A nanobody against a SocA-like Panacea domain

A glutamate on one of the target's helices lies where two arginines and a phenylalanine of the starting nanobody meet. The target is an antitoxin SocA-like Panacea domain-containing protein from Alphaproteobacteria. Every structure and binding outcome here is a computational prediction, and none comes from an assay.

Target sequence: MTRFEFDWEKAIQAIDYIASLRPGLTQYYIGKVMFFADREHLIDFGRPISGDKYVAMEHGPVPSAIRDLLKTDTGYPDEIVDQLNGRLDIKPDGNKQHVFSKGVNDFPRLSGSDKAYLQASLDKYGAMSFTQLKAVSHKDPAYEAAWAKAGAANEMDVELWFDDFEDPDLAKAQLRENTQCIA

Starting nanobody: QVQLVESGGGLVQAGGSLRLSCAASGRTYILRAYGWFRQAPGKEREIVGAINWFIGEPYYADSVRGRVTISRDYAQNTVYLQMNSLKPEDTAVYYCAAKRRGLGNSYTDEKSYNYWGQGTQVTVSS

Here is the predicted structure of the unmutated complex.
């Protein structure tokens, strides 16, 4: 199964970029906007934005490391927690958490294509109702395959996004070459 | 499979405007980009412009830059070509084409387009 190394600094800046464009999105919406941006960027450029692992949960794909970043979990090193707190203000409201940018407005880890894909994902999927977003995320072929397996939170296989390519074997071979650490 | 149907062609005066539509049906979720091509009598088919489906970013051939706009409608699976300041040399059959997911990003390579409409005639009178 093809996996990328998670880039926590880039992921925090990606979340900050989303929140700067649309303040107050919940963790659910942040996760889904990230999912579609990561998927489409991987398909078009052969690399993800965040490098996160996605797992199939009841309400759709979930970015594992980003989900943990948005908790008040003390398991992360102080450097990561400090960067997160320097950029984001996460406000609880019942069982939801609303994500706000602190207005740093500088995103040195995001390329032009990263920003464009985050913006496009936000515009399309951030505007959907919960029911619509859940439904469209459930139709993803990597989600469907992982959800069909026994167990909980099964990892989604990103290579399944390449099955509809004109030359799937070549596309998957290039994807595997691109799994080197992206610094 | 995928079907593409153009509409909106016809006769228009020089200096006028025309809007072409391309409605996609079938397995449209496999499509990454749409292109507009044209073929004037006795000439090779040439690109007019293209649009990336997810980003919505257009590309325009130099010969039409500033006179055309390509846009899309997610809900209708439809791509538009708005043509302004039309000239008699714009007279051609206009084709909608679509690319399925692939490794190349060449908007100008006709061979990279997997699906084609039947074309719609545009005639610009002087």
């Amino acid at each position: 199964m093809t996996r990328f190394e998670f880039d926590w600094e880039k992921a925090i800046q990606a979340i900050d970029y989303i929140a700067s464009l649309r303040p107050g999105l919940t963790q659910y919406y942040i996760g889904k906007v990230m999912f579609f941006a990561d998927r489409e960027h991987l398909i078009d450029f052969g690399r993800p934005i965040s490098g996160d692992k996605y797992v199939a949960m009841e309400h759709g794909p979930v970015p594992s490391a980003i989900r943990d970043l948005l908790k008040t979990d003390t398991g992360y090193p102080d450097e990561i927690v400090d960067q997160l707190n320097g950029r984001l203000d996460i406000k609880p409201d019942g069982n939801k958490q609303h994500v706000f940018s602190k207005g740093v407005n500088d995103f040195p880890r995001l390329s032009g294509s990263d920003k464009a894909y985050l913006q496009a994902s936000l515009d399309k999927y951030g505007a959907m109702s919960f029911t619509q977003l859940k439904a469209v995320s459930h139709k993803d072929p990597a989600y469907e395959a992982a959800w069909a397996k026994a167990g909980a939170a099964n990892e989604m296989d990103v290579e399944l996004w390449f099955d509809d390519f004109e030359d799937p074997d070549l596309a998957k071979a290039q994807l595997r070459e691109n799994t080197q650490c992206i610094a | 499979q995928v079907q593409l149907v153009e509409s909106g062609g016809g006769l228009v005066q020089a200096g006028g405007s025309l809007r072409l539509s391309c409605a996609a049906s079938g397995r449209t979720y496999i499509l990454r980009a749409y292109g507009w091509f044209r073929q004037a009598p006795g000439k090779e088919r040439e690109i007019v412009g293209a649009i990336n489906w997810f980003i919505g970013e257009p590309y325009y051939a130099d010969s039409v830059r500033g006179r055309v706009t390509i846009s899309r409608d997610y809900a209708q699976n439809t791509v538009y070509l708005q043509m302004n300041s039309l000239k008699p040399e714009d007279t051609a059959v206009y084709y909608c084409a679509a690319k399925r997911r692939g490794l190349g990003n060449s908007y100008t390579d006709e061979k990279s387009y997997n699906y084609w409409g039947q074309g719609t005639q545009v005639t610009v009178s002087s």

Residues are numbered sequentially along each chain, without an antibody numbering scheme. Mutations are always in the binder, and each mutant is made from and compared with the template, the best design so far.

1. What follows from p.Phe54Trp, p.Arg101Lys and p.Asn105Asp? In CDR2, Phe54 rests against target Glu40, Tyr117, Ala120 and Ser121. In CDR3, Arg101 pairs with target Glu40 and touches Ile43 and Phe165, while Asn105 has no lasting contact. Prediction: The mutant is disfavored, and no reliable pose emerges. Tryptophan may be too bulky, or lysine a poor substitute for arginine, but the effects cannot be separated.

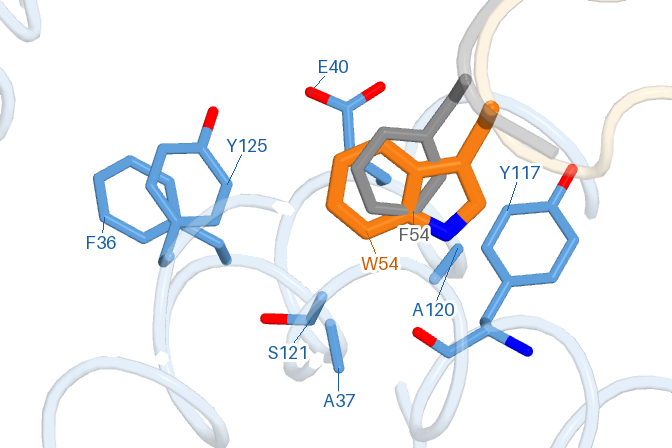
The p.Phe54Trp mutation near target Glu40, Tyr117 and Ala120, with the old side chain gray, the new one orange and target residues blue. Throughout, dashed lines are the polar contacts of just the one model drawn; the text counts only contacts that most of the models share.

2. How does the binder fare with p.Ile30Thr and p.Phe54Leu? Ile30, in CDR1, leans on target Asp164, and Phe54 lies against Tyr117 and its neighbors. Prediction: It is predicted to bind far worse and cannot be placed with confidence. Both side chains shrink, so lost packing is a plausible cause.

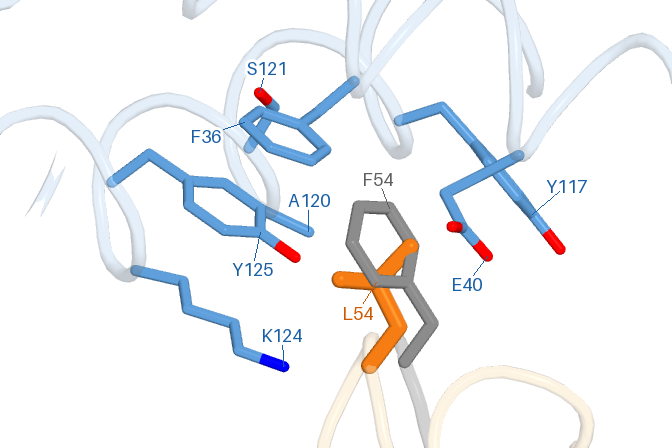
The p.Phe54Leu mutation near target Glu40, Tyr117 and Ala120.

3. What if p.Phe54Trp comes with p.Arg32Asn? Beside the Phe54 contact, Arg32 of CDR1 forms salt bridges with target Glu40 and Asp44. Prediction: The pair is predicted to be deleterious, leaving the pose uncertain. Short, neutral asparagine cannot replace those bridges, although tryptophan may share the blame.

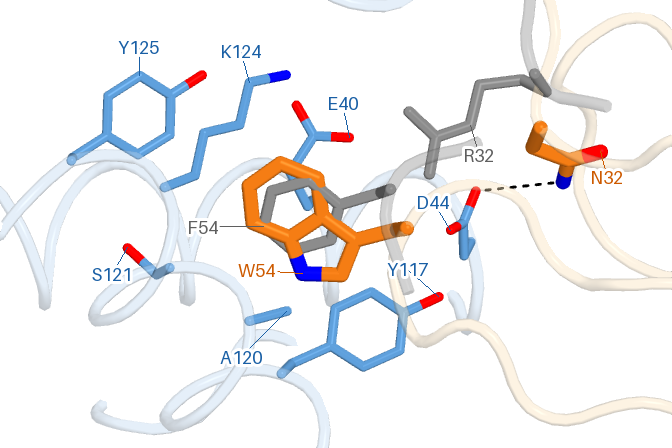
The p.Phe54Trp and p.Arg32Asn mutations with target Glu40, Asp44 and Tyr117.

4. What do p.Tyr29Ser, p.Arg100Pro and p.Leu103Gln do together? Tyr29 in CDR1 grazes target Asp164. In CDR3, Arg100 hydrogen-bonds to that aspartate's backbone, and Leu103 sits on target Leu170 and Ala171. Prediction: The calculation disfavors them and finds no dependable pose. Proline cannot donate a hydrogen bond and glutamine brings polarity to a nonpolar patch; either could matter.

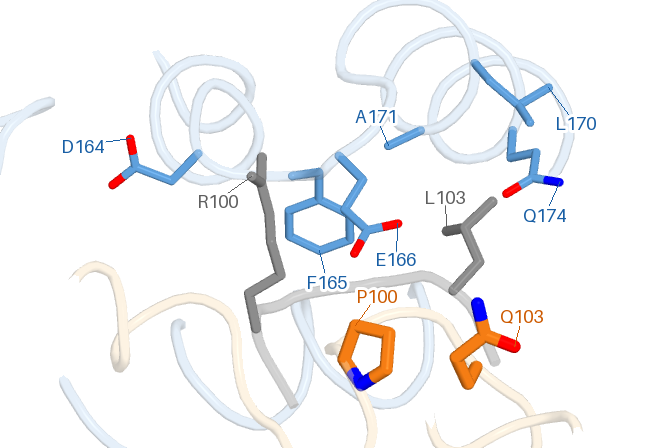
The p.Leu103Gln and p.Arg100Pro mutations with target Asp164, Leu170 and Ala171.

5. How do two rings in CDR3, p.Leu103Phe and p.Gly104Phe, affect the interface? Leu103 touches target Leu170 and Ala171, whereas Gly104 has no steady partner. Prediction: The modelled interface improves, and this mutant becomes the template. Phe103 reaches target Gly46, Phe162, Phe165, Ala171 and Gln174, and the backbone of Phe104 hydrogen-bonds to that of target Asp44. Filling a partly aromatic hollow and securing the loop may both contribute.

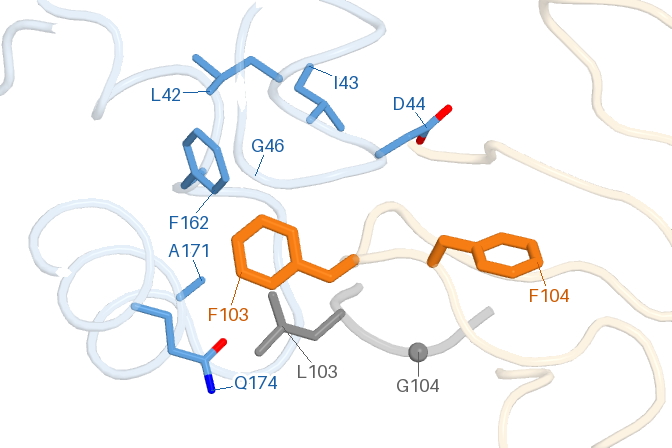
The p.Leu103Phe and p.Gly104Phe mutations with target Asp44, Gly46, Phe162 and Ala171.

6. What is the effect of p.Phe104Pro alone? Phe104 meets target Asp44 through a backbone hydrogen bond. Prediction: The mutation is predicted to be deleterious. Pro104 holds no steady contact and Phe103 leaves target Ala171, although binder Asn52 gains a hydrogen bond to target Tyr117. Proline lacks an amide hydrogen and restricts the backbone, which probably undoes the pairing with Asp44.

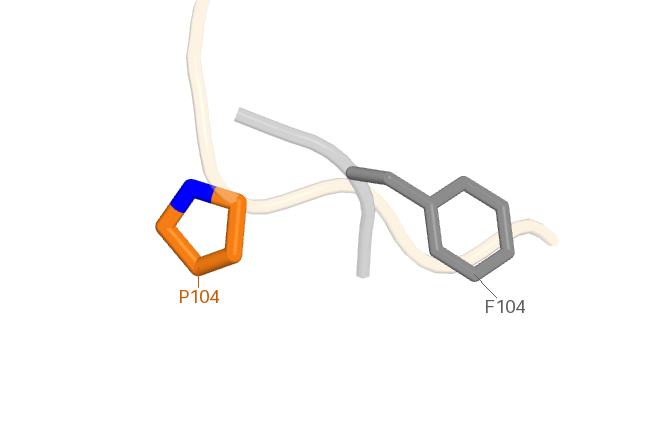
The p.Phe104Pro mutation, with the old binder laid onto the new pose and no target residue close enough to draw.

7. And p.Phe103Gln alone? Phe103 occupies the hollow bordered by target Phe162, Phe165 and Ala171. Prediction: The modelled interface deteriorates sharply. Gln103 keeps no stable contact with the target. Because nothing else is mutated, this is good evidence that the hollow suits a nonpolar ring much better than a flexible polar amide.

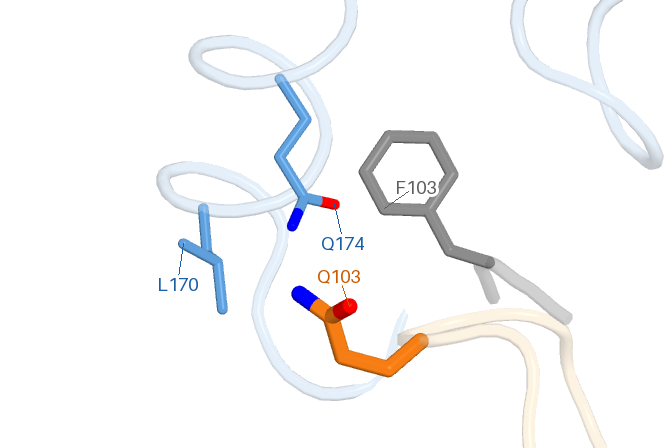
The p.Phe103Gln mutation near target Leu170 and Gln174, with the old binder laid onto the new pose.

8. Where do p.Phe54Leu, p.Ile55Tyr and p.Gly102Leu lead? CDR2 neighbors Phe54 and Ile55 share target Tyr117 and Ala120, while Gly102 of CDR3 brushes target Ile43, Asp44 and Phe165. Prediction: This mutant is predicted to bind worse, in a shifted pose. Leu54 retains only Tyr117, Tyr55 moves to target Gly112, Ser113 and Ala116, and Leu102 meets Asp44. Binder Arg101 gains a salt bridge to target Asp164, but Ile30 and Arg100 release that residue. The redistributed bulk may pull the binder from its seat.

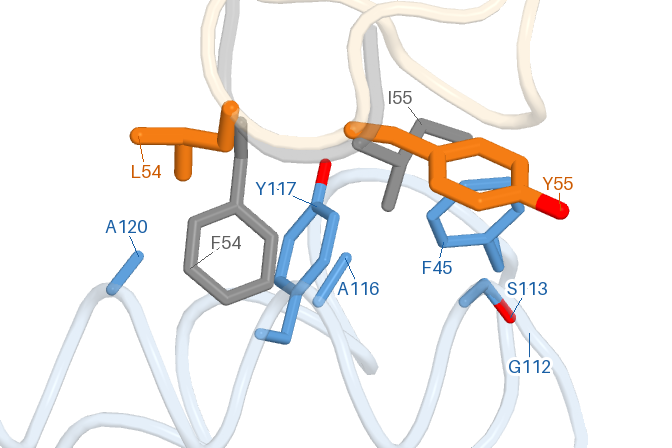
The p.Phe54Leu and p.Ile55Tyr mutations with target Ser113, Ala116 and Tyr117, the old binder laid onto the new pose.

9. What does a negative charge, p.Phe54Asp, do in CDR2? The Phe54 ring lies against target Glu40, Tyr117, Ala120 and Ser121. Prediction: The calculation strongly disfavors it and settles on no trustworthy pose. Aspartate gives up the ring's broad surface and would place a carboxylate beside Glu40, so lost packing and repulsion probably combine.

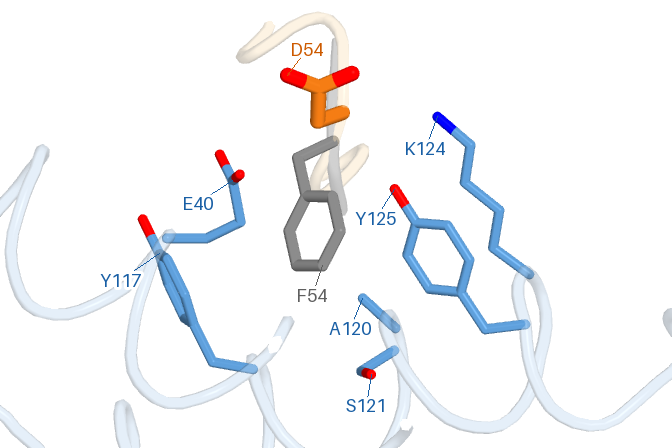
The p.Phe54Asp mutation near target Glu40, Tyr117 and Ser121.

10. How does p.Tyr29Ala fare alongside p.Phe103Leu? Tyr29 only skims target Asp164, while Phe103 sits among Gly46, Phe162, Phe165, Ala171 and Gln174. Prediction: The modelled interface deteriorates. Ala29 has no regular partner, and Leu103 just grazes Gln174. The larger loss of contact is at position 103, suggesting that leucine fills the hollow less well, though neither mutation is isolated.

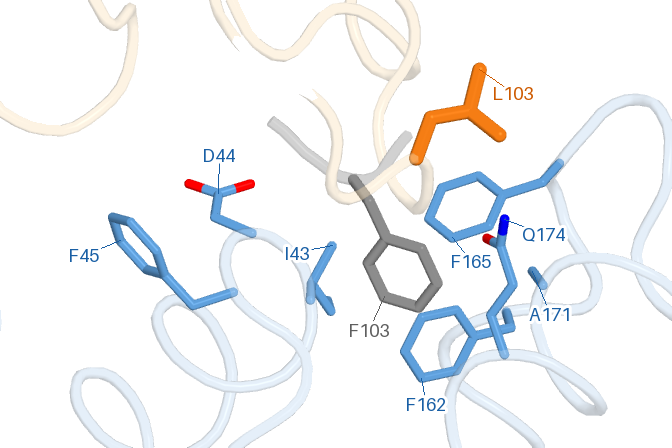
The p.Phe103Leu mutation with target Phe162, Phe165 and Gln174.

11. What happens with p.Arg32Leu and p.Arg101Ala? In this template, Arg32 bridges to target Asp44, and Arg101 lies on target Ile43 and Phe165, near the like charge of Arg39. Prediction: Much weaker binding is predicted, with no reliable pose. Any relief from repulsion seems outweighed by losing a salt bridge, a long packing side chain, or both.

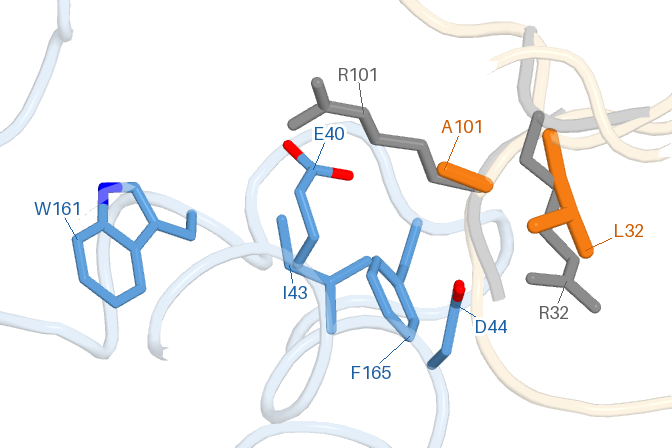
The p.Arg101Ala and p.Arg32Leu mutations laid onto the template's pose, with target Glu40, Ile43, Asp44 and Phe165.

12. What about p.Phe54Tyr with p.Arg101Ser? Phe54 contacts target Glu40, Tyr117, Ala120 and Ser121, and Arg101 spans target Ile43 and Phe165. Prediction: The combination is disfavored. Tyr54 keeps those partners except Ser121, and Ser101 touches only Phe165. Binder Ile30 also loses target Asp164, and Phe103 loses Phe165 and Ala171. Shortening residue 101 may loosen CDR3, but the added hydroxyl at 54 could contribute too.

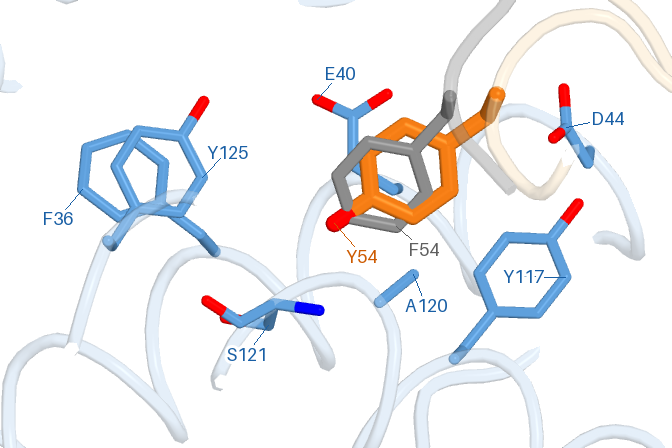
The p.Phe54Tyr mutation with target Glu40, Tyr117 and Ala120.

13. What results from p.Phe54Gly and p.Phe103Leu? One ring rests by target Tyr117 and Ala120, the other by target Phe162 and Phe165. Prediction: The pair is predicted to be highly deleterious, and the binder's position becomes uncertain. Glycine removes a side chain entirely and leucine trims another, probably weakening both packing sites at once.

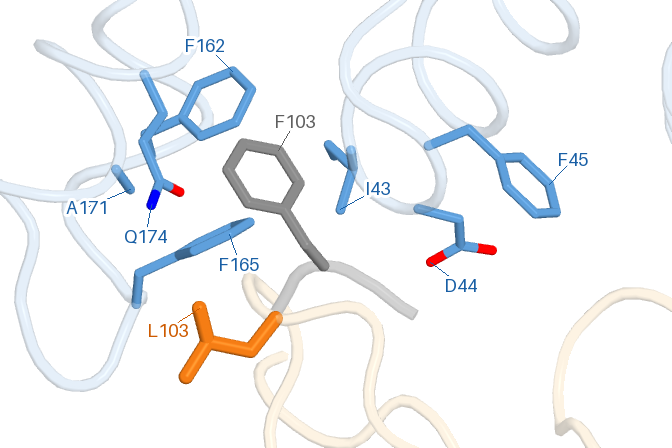
The p.Phe103Leu mutation laid onto the template's pose, with target Phe162, Phe165 and Ala171.

14. How do p.Tyr34Phe, p.Arg100Pro and p.Phe103Leu compare with the template? Tyr34 in CDR1 makes no steady contact, Arg100 bonds to the backbone of target Asp164, and Phe103 fills its hollow. Prediction: They are disfavored by the calculation. Phe34 stays out of contact, Pro100 merely brushes target Asp164 and Glu166, and Leu103 keeps only Phe165 and Ala171. Binder Ile55 also leaves target Ala120. The missing hydrogen bond and thinner packing are likely causes.

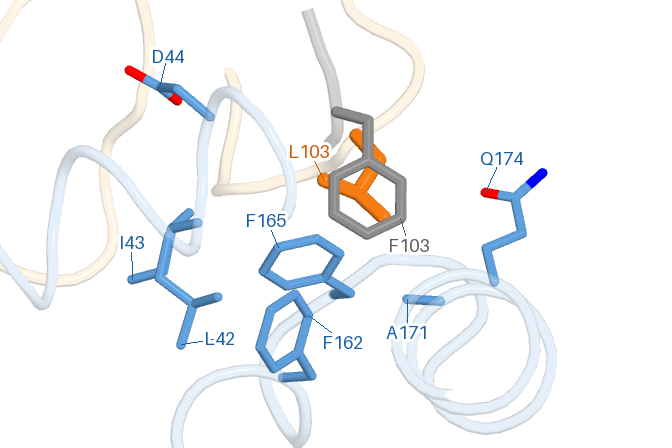
The p.Phe103Leu mutation with target Phe162, Phe165 and Ala171.

15. What does a flexible side chain do in p.Phe104Met? Phe104's only steady contact is its backbone hydrogen bond with target Asp44. Prediction: This mutant is predicted to bind far better and becomes the template. Met104 keeps the bond and nestles against target Asp44 and Phe45. New hydrogen bonds link binder Asn52 to target Tyr117, binder Arg101 to the target Trp161 backbone, and binder Asn114 to target Glu166. Methionine probably conforms where a rigid ring cannot, letting the loop settle.

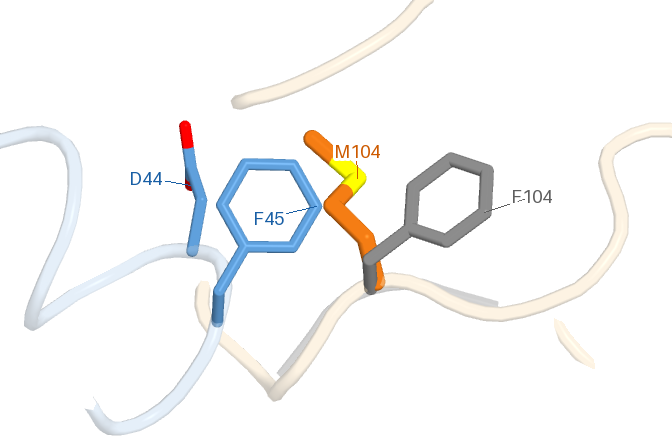
The p.Phe104Met mutation with target Asp44 and Phe45.

16. How does the interface respond to p.Phe54Arg and p.Arg101Glu? Phe54 still lies by target Glu40 and Tyr117, while Arg101 rests on target Ile43 and Phe165 and bonds to the Trp161 backbone. Prediction: The modelled interface deteriorates greatly, and the pose moves. Arg54 bridges to Glu40 but approaches target Arg39. Glu101 touches Phe165 and bonds to the backbone of target Glu166, close to its negative charge. Binder Arg27 trades target Asp164 for Glu166, Arg32 loses Glu40, and framework Tyr74 leaves target Lys124. The new pairings apparently cannot repay the disruption.

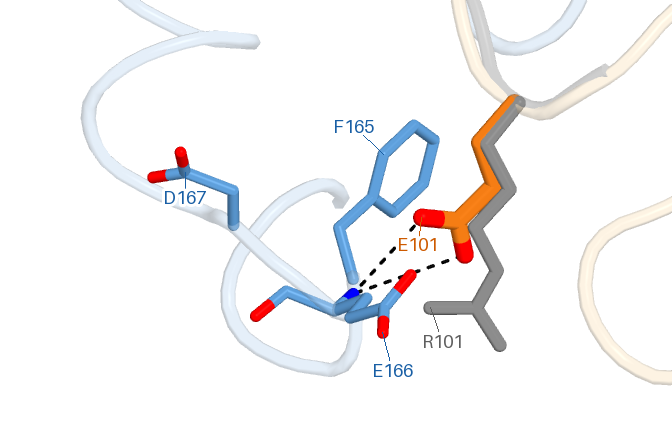
The p.Arg101Glu mutation with target Phe165, Glu166 and Asp167, the old binder laid onto the new pose.

17. What comes of p.Arg32Phe, p.Phe103Gln and p.Met104Pro? Arg32 pairs with target Glu40 and Asp44, Phe103 occupies the hollow, and Met104 holds target Asp44 and Phe45. Prediction: The trio is strongly disfavored, with no credible pose. Glutamine at 103 and proline at 104 are each disfavored in an earlier template, and removing the arginine's charge probably adds to the cost.

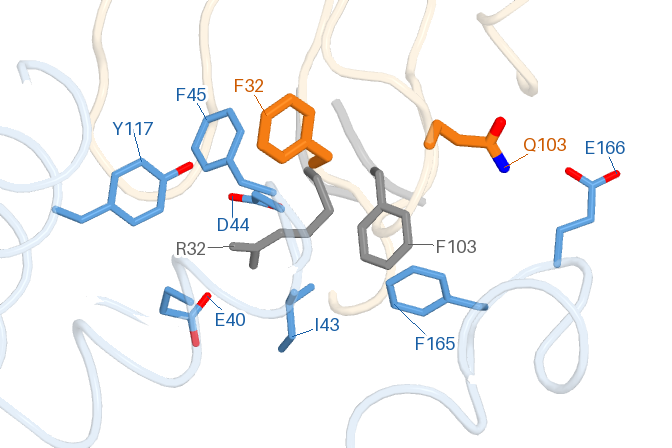
The p.Phe103Gln and p.Arg32Phe mutations laid onto the template's pose, with target Glu40, Asp44 and Phe165.

18. What do p.Tyr29Asp, p.Ile55Thr and p.Asn114Asp bring? Tyr29 grazes target Asp164, Ile55 lies on target Ala116, Tyr117 and Ala120, and Asn114 of CDR3 hydrogen-bonds to target Glu166. Prediction: Together they are predicted to be beneficial and are carried forward. Thr55 keeps the same partners, but Asp29 and Asp114 sit near the like charges of Asp164 and Glu166, and Met104 loses target Phe45. These contacts do not explain the gain, and no single mutation can be credited.

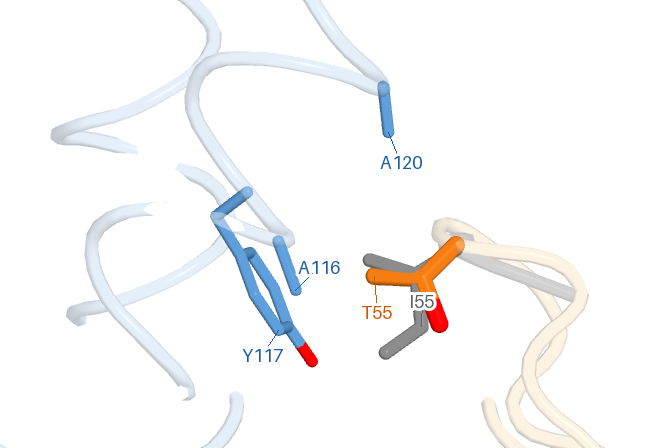
The p.Ile55Thr mutation with target Ala116, Tyr117 and Ala120.

Mutant 18 is the best design overall, predicted to bind far better than the start, with a confidently modelled interface. Relative to the start it carries p.Tyr29Asp, p.Ile55Thr, p.Leu103Phe, p.Gly104Met and p.Asn114Asp.

Final nanobody: QVQLVESGGGLVQAGGSLRLSCAASGRTDILRAYGWFRQAPGKEREIVGAINWFTGEPYYADSVRGRVTISRDYAQNTVYLQMNSLKPEDTAVYYCAAKRRGFMNSYTDEKSYDYWGQGTQVTVSS

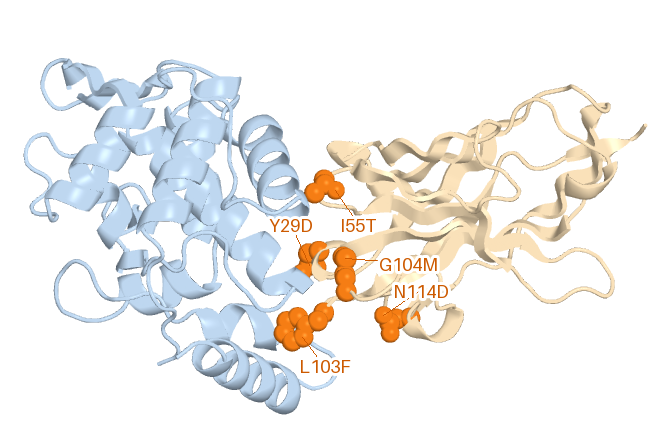
The final complex, target pale blue and binder pale orange, with side chains that differ from the start shown as orange spheres.

For this target, the predictions favor two binder phenylalanines: Phe54 against target Glu40, Tyr117 and Ala120, and Phe103 in the hollow by target Phe162, Phe165 and Ala171. At binder position 104 they favor methionine, flexible and able to keep the backbone bond to target Asp44. Position 55 accommodates isoleucine or threonine.

Around these, the favored designs retain binder arginines: Arg27 and Arg100 at target Asp164, Arg32 at Glu40 and Asp44, and Arg101 along Ile43 and Phe165. That evidence is less direct, since Arg27 is never mutated and the others change only in combination. Nor is every nearby acid excluded, as binder Asp29 and Asp114 show.

The clearest things to avoid, each disfavored on its own, are aspartate at 54, glutamine at 103 and proline at 104. Mutants with other replacements at 54, a return to leucine at 103, or substitutions at 32, 100 or 101 are also consistently predicted to bind worse.